The target was 6-carboxy-5,6,7,8-tetrahydropterin synthase from an unclassified Planctomycetota bacterium.

Target sequence: MFELTHRLEFSAAHRLHAESLSDEENARLYGPCNRLHGHNYVLDVTVRGPIDPTTGMVMDLNVLAGLMRARVFDELDHRNLEQDVPWLAGTITTAENVAAVIWERLAPELEGRLQRVRLFESASNFVEYYGP

Starting minibinder sequence: MVVFRDPDGDTFEVDREVFEEDRDFHLSVLNSFAGLRRRVEGDDLVFEFADPADAESYADFFEVFYGEPERHRR

Modelled complex:
């Protein structure tokens, strides 16, 4: 079994905000993250499988890259996440939740091969999600 | 230029070309601030923040992607 990873980068703005909490509670809980701010995100998507002996590939990398561009990059890049992205509206846009929603968007098109979503908010801060 | 004013009278400016390259992104961010006012003063596009914290949030956002904006205190 092999793991194949494709990486892309996108830039977005957001804030952390829970609709069930008051403005004061949000400010206390999230601190500076409750104010609008931006990240240069790095997204790694990893699929796992055997090499197909006919093609020599785990998966066609162009297909993986194309799905990541269409389902993630084209919809998130240069967007204000919870304001501009319908599938993130009402979501607290922590890296954890964004990674989980990205998984949900990609998994149906990857035929059970999706292994991991890794999302960096900065060089130092990232999350990894391995599915439900 | 694009000029941003806080309610205390401090300003910062960004290059019009830099703003216009990603205009929709900037406007989406700016539209998220309550009470923001927009007008034209000569050749300048001017945004006036109702809350100085929002002005600082936008400046911080801008710096992440484009570098420090030019600032002027009153």
């Amino acid at each position: 079994m092999f793991e194949l990873t494709h990486r892309l980068e996108f830039s977005a703005a957001h804030r952390l905000h829970a609709e069930s909490l008051s403005d004061e509670e949000n400010a206390r809980l999230y601190g500076p993250c409750n104010r609008l701010h931006g990240h240069n995100y790095v997204l790694d998507v990893t699929v796992r499988g055997p090499i197909d002996p006919t093609t020599g590939m785990v998966m066609d990398l162009n297909v993986l890259a194309g799905l990541m561009r269409a389902r993630v990059f084209d919809e998130l890049d240069h967007r204000n996440l919870e304001q501009d992205v319908p599938w993130l509206a009402g979501t607290i846009t922590t890296a954890e939740n964004v990674a989980a929603v990205i998984w949900e968007r990609l998994a149906p098109e990857l035929e059970g091969r999706l292994q991991r979503v890794r999302l960096f908010e900065s060089a130092s801060n990232f999350v990894e999600y391995y599915g439900p | 230029m694009v000029v941003f004013r806080d309610p205390d009278g401090d300003t910062f400016e960004v290059d019009r070309e830099v703003f216009e390259e990603d205009r929709d992104f900037h406007l989406s961010v700016l539209n998220s601030f309550a009470g923001l006012r927009r007008r034209v003063e000569g050749d300048d596009l001017v945004f006036e923040f109702a809350d100085p914290a929002d002005a600082e949030s936008y400046a911080d956002f801008f710096e992440v992607f484009y570098g420090e904006p030019e600032r002027h205190r009153r």

All structures were modelled, so every effect on binding described here is a prediction rather than a measurement.

## Design 1: D22T

With D22T, the modelled interface deteriorated relative to the starting binder, which served as the reference. Binder D22, in a loop, lay against target H78, and threonine did the same. Contact alone therefore did not explain the difference, although aspartate's negative charge may suit a neighboring histidine better.

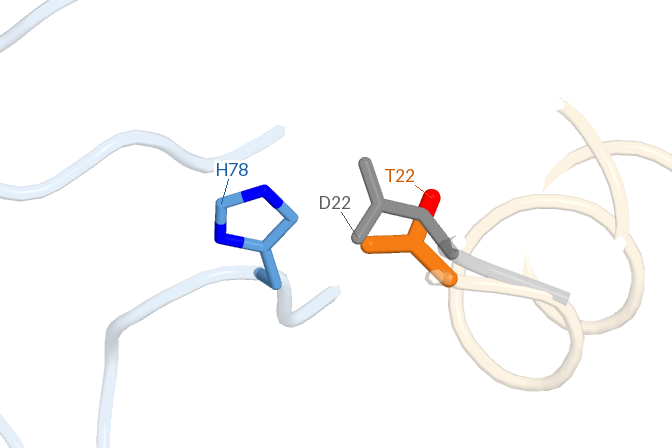
The D22T swap beside target H78, with the old side chain in gray, the new one in orange and target residues in blue. Each close-up shows one of several predicted models, with close polar atoms joined by dashes; the discussion ignores those that don't recur across predictions.

## Design 2: S28G

S28G caused a large deterioration in the modelled interface. Binder S28, in helix 2, had formed a hydrogen bond with target D84, and without it no reliable bound arrangement emerged. Glycine removes the hydroxyl and can also loosen a helix, so either effect could have contributed.

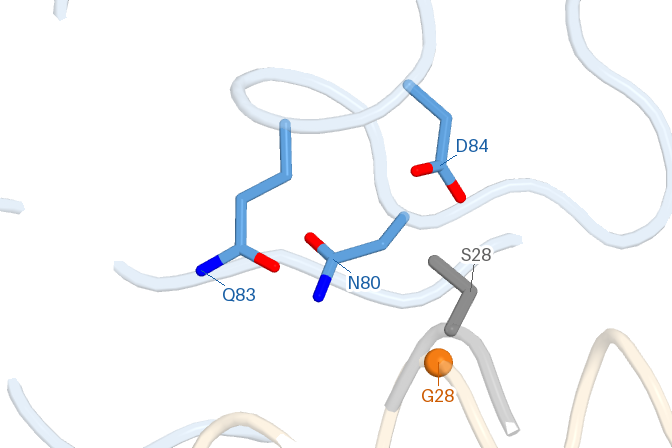
The S28G swap with target N80, Q83 and D84.

## Design 3: V29L

The modelled interface deteriorated with V29L, also in helix 2. Valine had rested against target L36, while leucine reached A13 and N80 as well, and binder D51 gained a salt bridge to target R35. However, binder F25 lost target A12, and binder F61 lost target A13 and L36. The larger side chain may have displaced its neighbors.

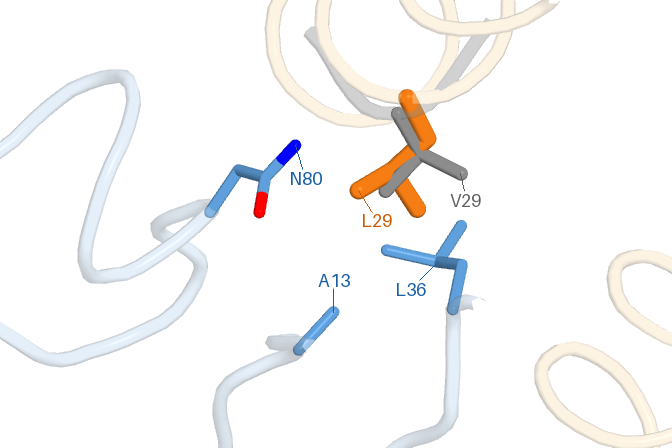
The V29L swap with target A13, L36 and N80.

## Design 4: F61K

F61K, in helix 3, made the modelled interface deteriorate sharply. Phenylalanine had covered target A13 and L36, whereas the lysine variant could not be placed with confidence. Burying a charge against these nonpolar side chains was probably costly.

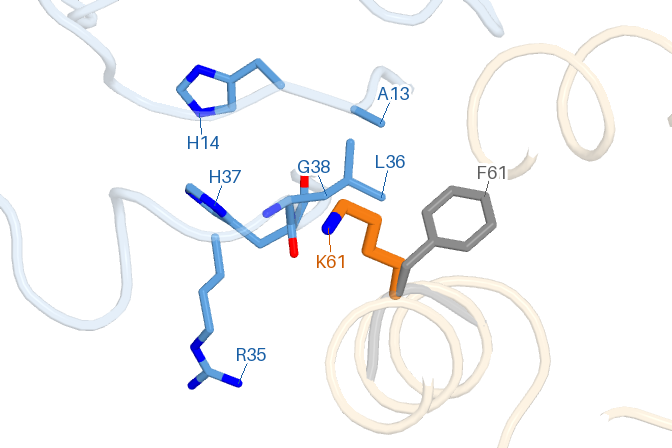
The F61K variant laid onto the earlier design's pose, with target A13, H14 and R35 through G38.

## Design 5: S28A

Under S28A, the modelled interface deteriorated severely. Alanine cannot make serine's hydrogen bond to target D84, and the binder's placement became uncertain. Because alanine favors helices, this result pointed to the missing hydroxyl, more than backbone flexibility, as the problem shared with glycine.

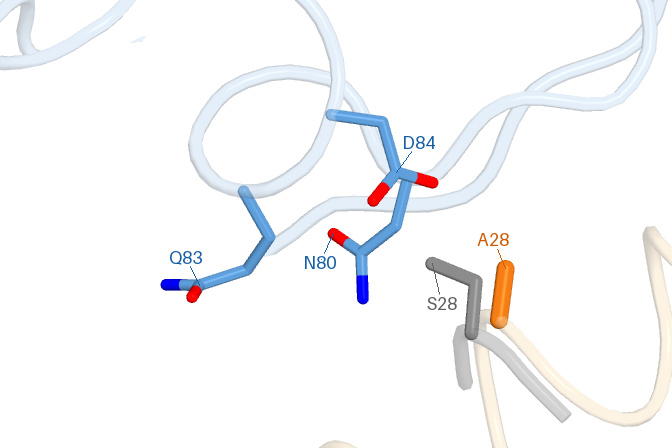
The S28A swap with target N80, Q83 and D84.

## Design 6: F65Y

F65Y produced a marked deterioration of the modelled interface. Binder F65, in helix 3, had lain across target strand residues S11, A12, G38, H39 and N40. Tyrosine adds only a hydroxyl, yet it left no dependable model of the complex, suggesting little tolerance for extra length or polarity there.

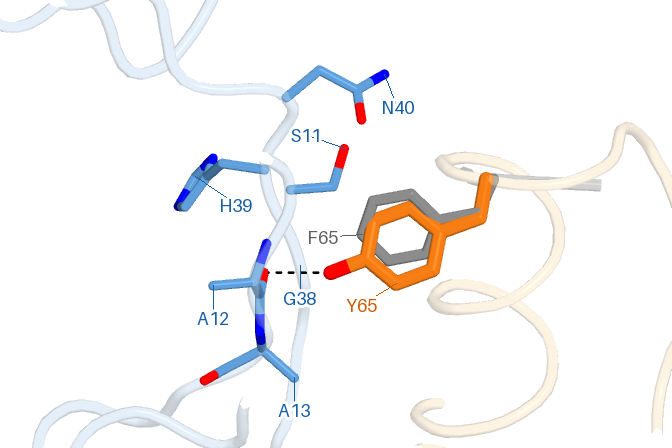
The F65Y swap with target S11 through A13 and G38 through N40.

## Design 7: D22E

The swap D22E led the modelled interface to deteriorate. Glutamate kept the charge but only grazed target H78. Binder S32 gained a hydrogen bond to target N80, binder D51 a salt bridge to target R35, and binder V64 contact with target G38. Meanwhile, binder F25 lost target A12, and binder F65 lost target G38 and H39. Taken with D22T, this suggested that both length and charge mattered.

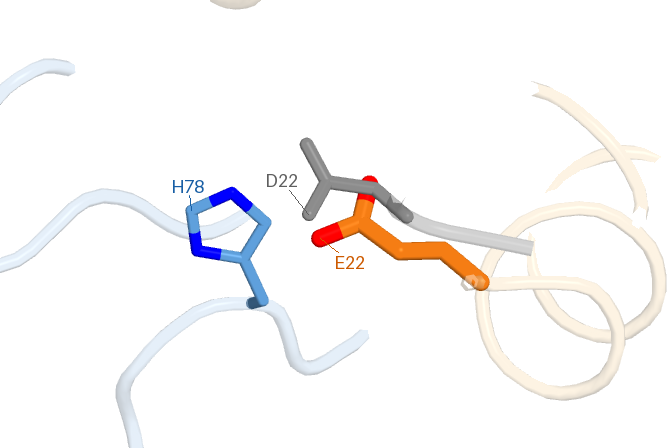
The D22E swap beside target H78.

## Design 8: V29D

V29D was followed by a steep deterioration in the modelled interface. Valine's contact with target L36 gave way to an unresolved binding position. A carboxylate is a poor partner for leucine, and together with V29L the result implied a preference for a compact nonpolar residue.

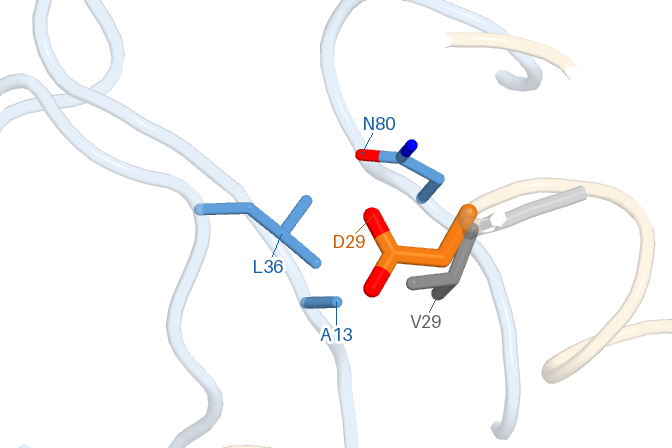
The V29D variant laid onto the earlier design's pose, with target A13, L36 and N80.

## Design 9: F61M

With F61M, the modelled interface improved, and this design became the reference. Methionine retained target A13 but gave up L36. Binder V29 gained contact with target N80, binder V64 a backbone hydrogen bond to target N40, and binder Y66 a hydrogen bond to target H78. Binder F25 lost target A12, and binder F65 lost target N40. Flexible like lysine but uncharged, methionine may have let helix 3 settle more favorably.

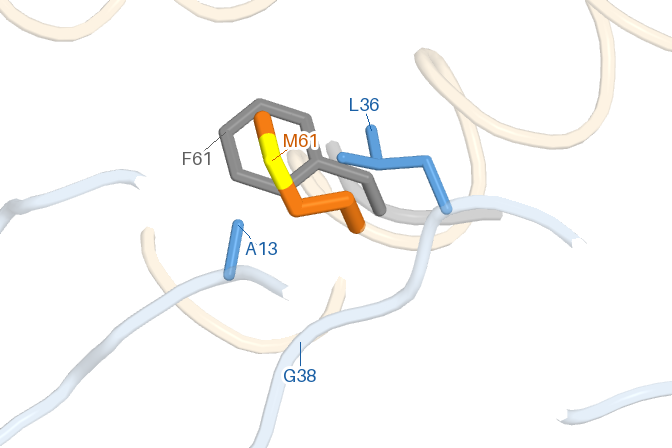
The F61M swap with target A13, L36 and G38.

## Design 10: F65R

The modelled interface deteriorated greatly when F65R was added to the new reference. Phenylalanine had contacted target S11, A12, G38 and H39, but arginine yielded no trustworthy placement. As with tyrosine, a longer side chain with a polar tip appeared ill-suited to this strand surface.

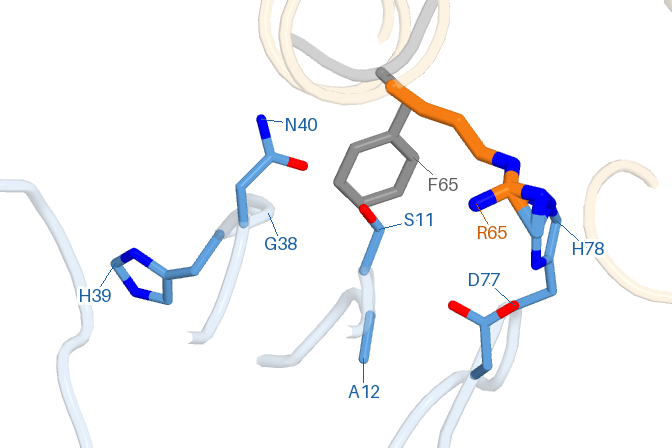
The F65R swap with target S11, A12, G38 through N40, D77 and H78.

## Design 11: D22G

D22G made the modelled interface deteriorate. Aspartate had touched target H78, while glycine maintained no consistent contact with the target. All the replacements at this loop position fell short, consistent with a modest benefit from a short acidic side chain.

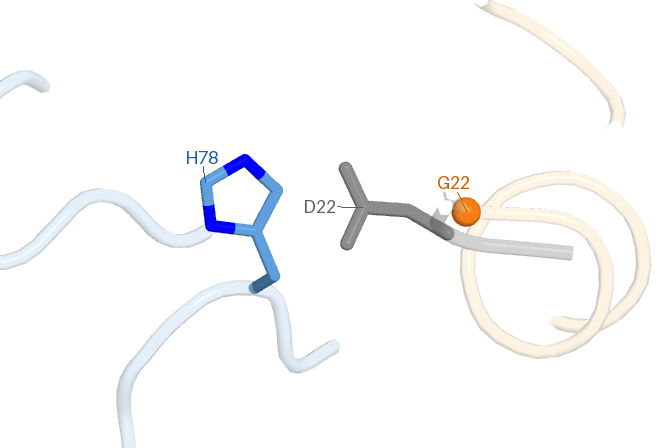
The D22G swap beside target H78.

## Design 12: F33Y

Deterioration of the modelled interface accompanied F33Y. Binder F33, in a loop, had leaned on target L36, which tyrosine scarcely reached. Binder S57 gained a hydrogen bond to the backbone of target L36, but this apparently did not compensate for the diminished nonpolar contact.

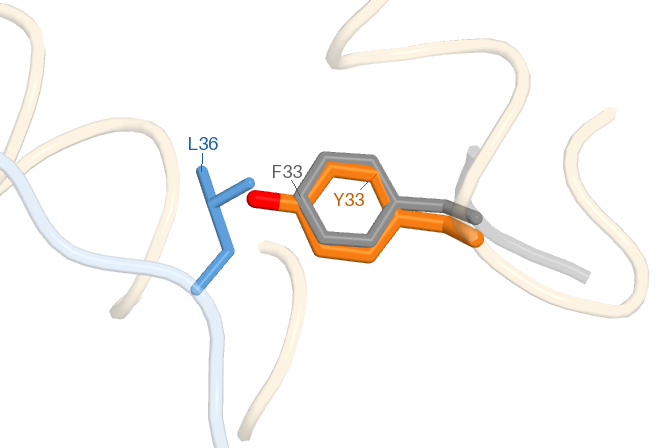
The F33Y swap beside target L36.

## Design 13: F25N

After F25N, the modelled interface deteriorated drastically. Binder F25, in helix 2, had spanned target A13, H78 and R79, and the asparagine variant had no well-defined position on the target. A small polar amide probably could not replace the ring's broad contact surface.

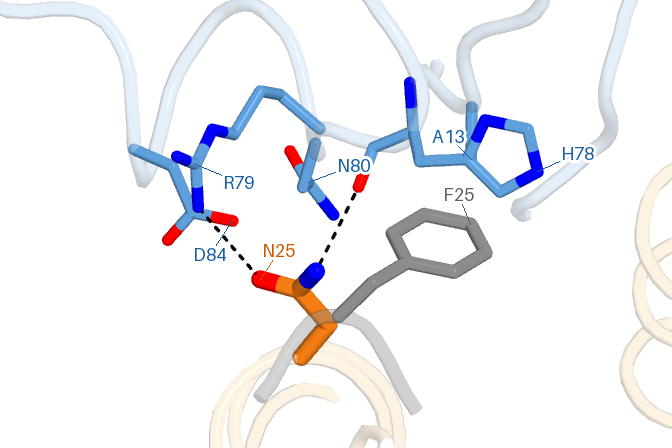
The F25N swap with target A13, H78, R79, N80 and D84.

## Design 14: S28Q

S28Q brought a major deterioration in the modelled interface. Serine's hydrogen bond to target D84 was replaced by an uncertain binding arrangement, even though glutamine can donate hydrogen bonds. Alongside the glycine and alanine results, this suggested that the site needed a donor with serine's short reach.

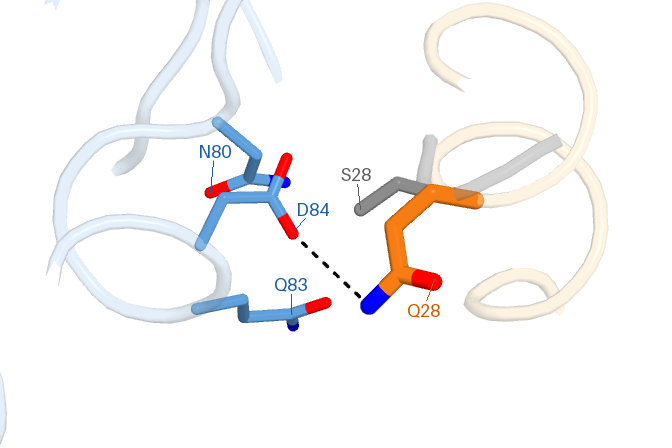
The S28Q swap with target N80, Q83 and D84.

## Design 15: S57F

The modelled interface deteriorated heavily with S57F. Binder S57, in helix 3, had only brushed target R35 and L36, yet phenylalanine left the complex without a credible model. The light contact probably did not mean there was room for a bulky ring.

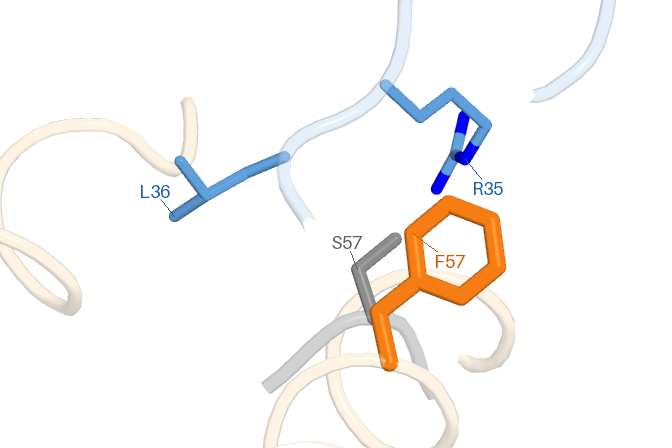
The S57F swap with target R35 and L36.

## Design 16: F65I

F65I improved the modelled interface and was carried forward with F61M as the reference. Phenylalanine had touched target S11, A12, G38 and H39, whereas isoleucine kept only S11. Binder M61 also shifted from target A13 to H37. The narrower contact did not itself explain the gain, but a smaller nonpolar residue may have fitted the strands better than phenylalanine, tyrosine or arginine.

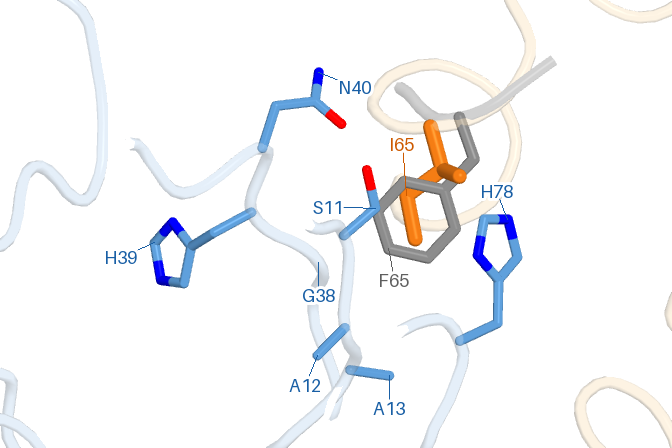
The F65I swap with target S11 through A13, G38 through N40, and H78.

## Design 17: Y66H

With Y66H, the modelled interface deteriorated. Binder Y66, in helix 3, had both rested against target H78 and hydrogen-bonded to it, while histidine made only marginal contact. Binder M61 regained target A13, but the shorter ring probably lacked the reach to preserve the hydrogen bond.

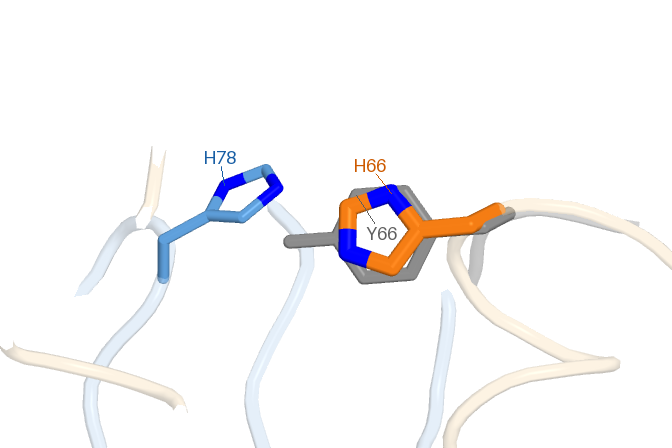
The Y66H swap beside target H78.

## Final design and target preferences

The best design overall was design 16, carrying F61M+F65I. Its modelled interface was greatly improved over the start and was predicted with confidence.

Final sequence: MVVFRDPDGDTFEVDREVFEEDRDFHLSVLNSFAGLRRRVEGDDLVFEFADPADAESYADMFEVIYGEPERHRR

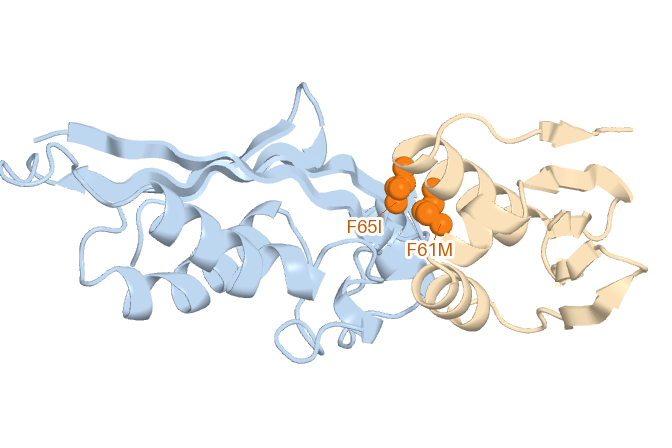
The whole final complex, with the target in pale blue, the binder in pale orange and the side chains that differ from the start as orange spheres.

Around binder helix 2, the predictions favored a short hydrogen-bond donor, S28, facing target D84, and a broad hydrophobic ring, F25, across target A13, H78 and R79. Target L36 was best served by the compact V29 and the nonpolar F33. At target H78, the preferred partners were the short acidic D22 and the hydrogen-bonding Y66.

In binder helix 3, the predictions favored nonpolar, nonaromatic side chains facing the target's strands: M61 at target H37 and I65 at target S11. Binder V64 lay against target G38 and H39 and made a backbone hydrogen bond to N40. Target R35 formed a salt bridge with binder D54 and hydrogen bonds with binder S57 and the backbone of binder A53, although binder positions 53, 54 and 64 were never varied.

The predictions weighed most heavily against replacing binder S28, putting a small polar residue at 25, introducing charge at 29, 61 or 65, and adding bulk at 57. They also disfavored a larger side chain at 29 and tyrosine in place of phenylalanine at 33 or 65.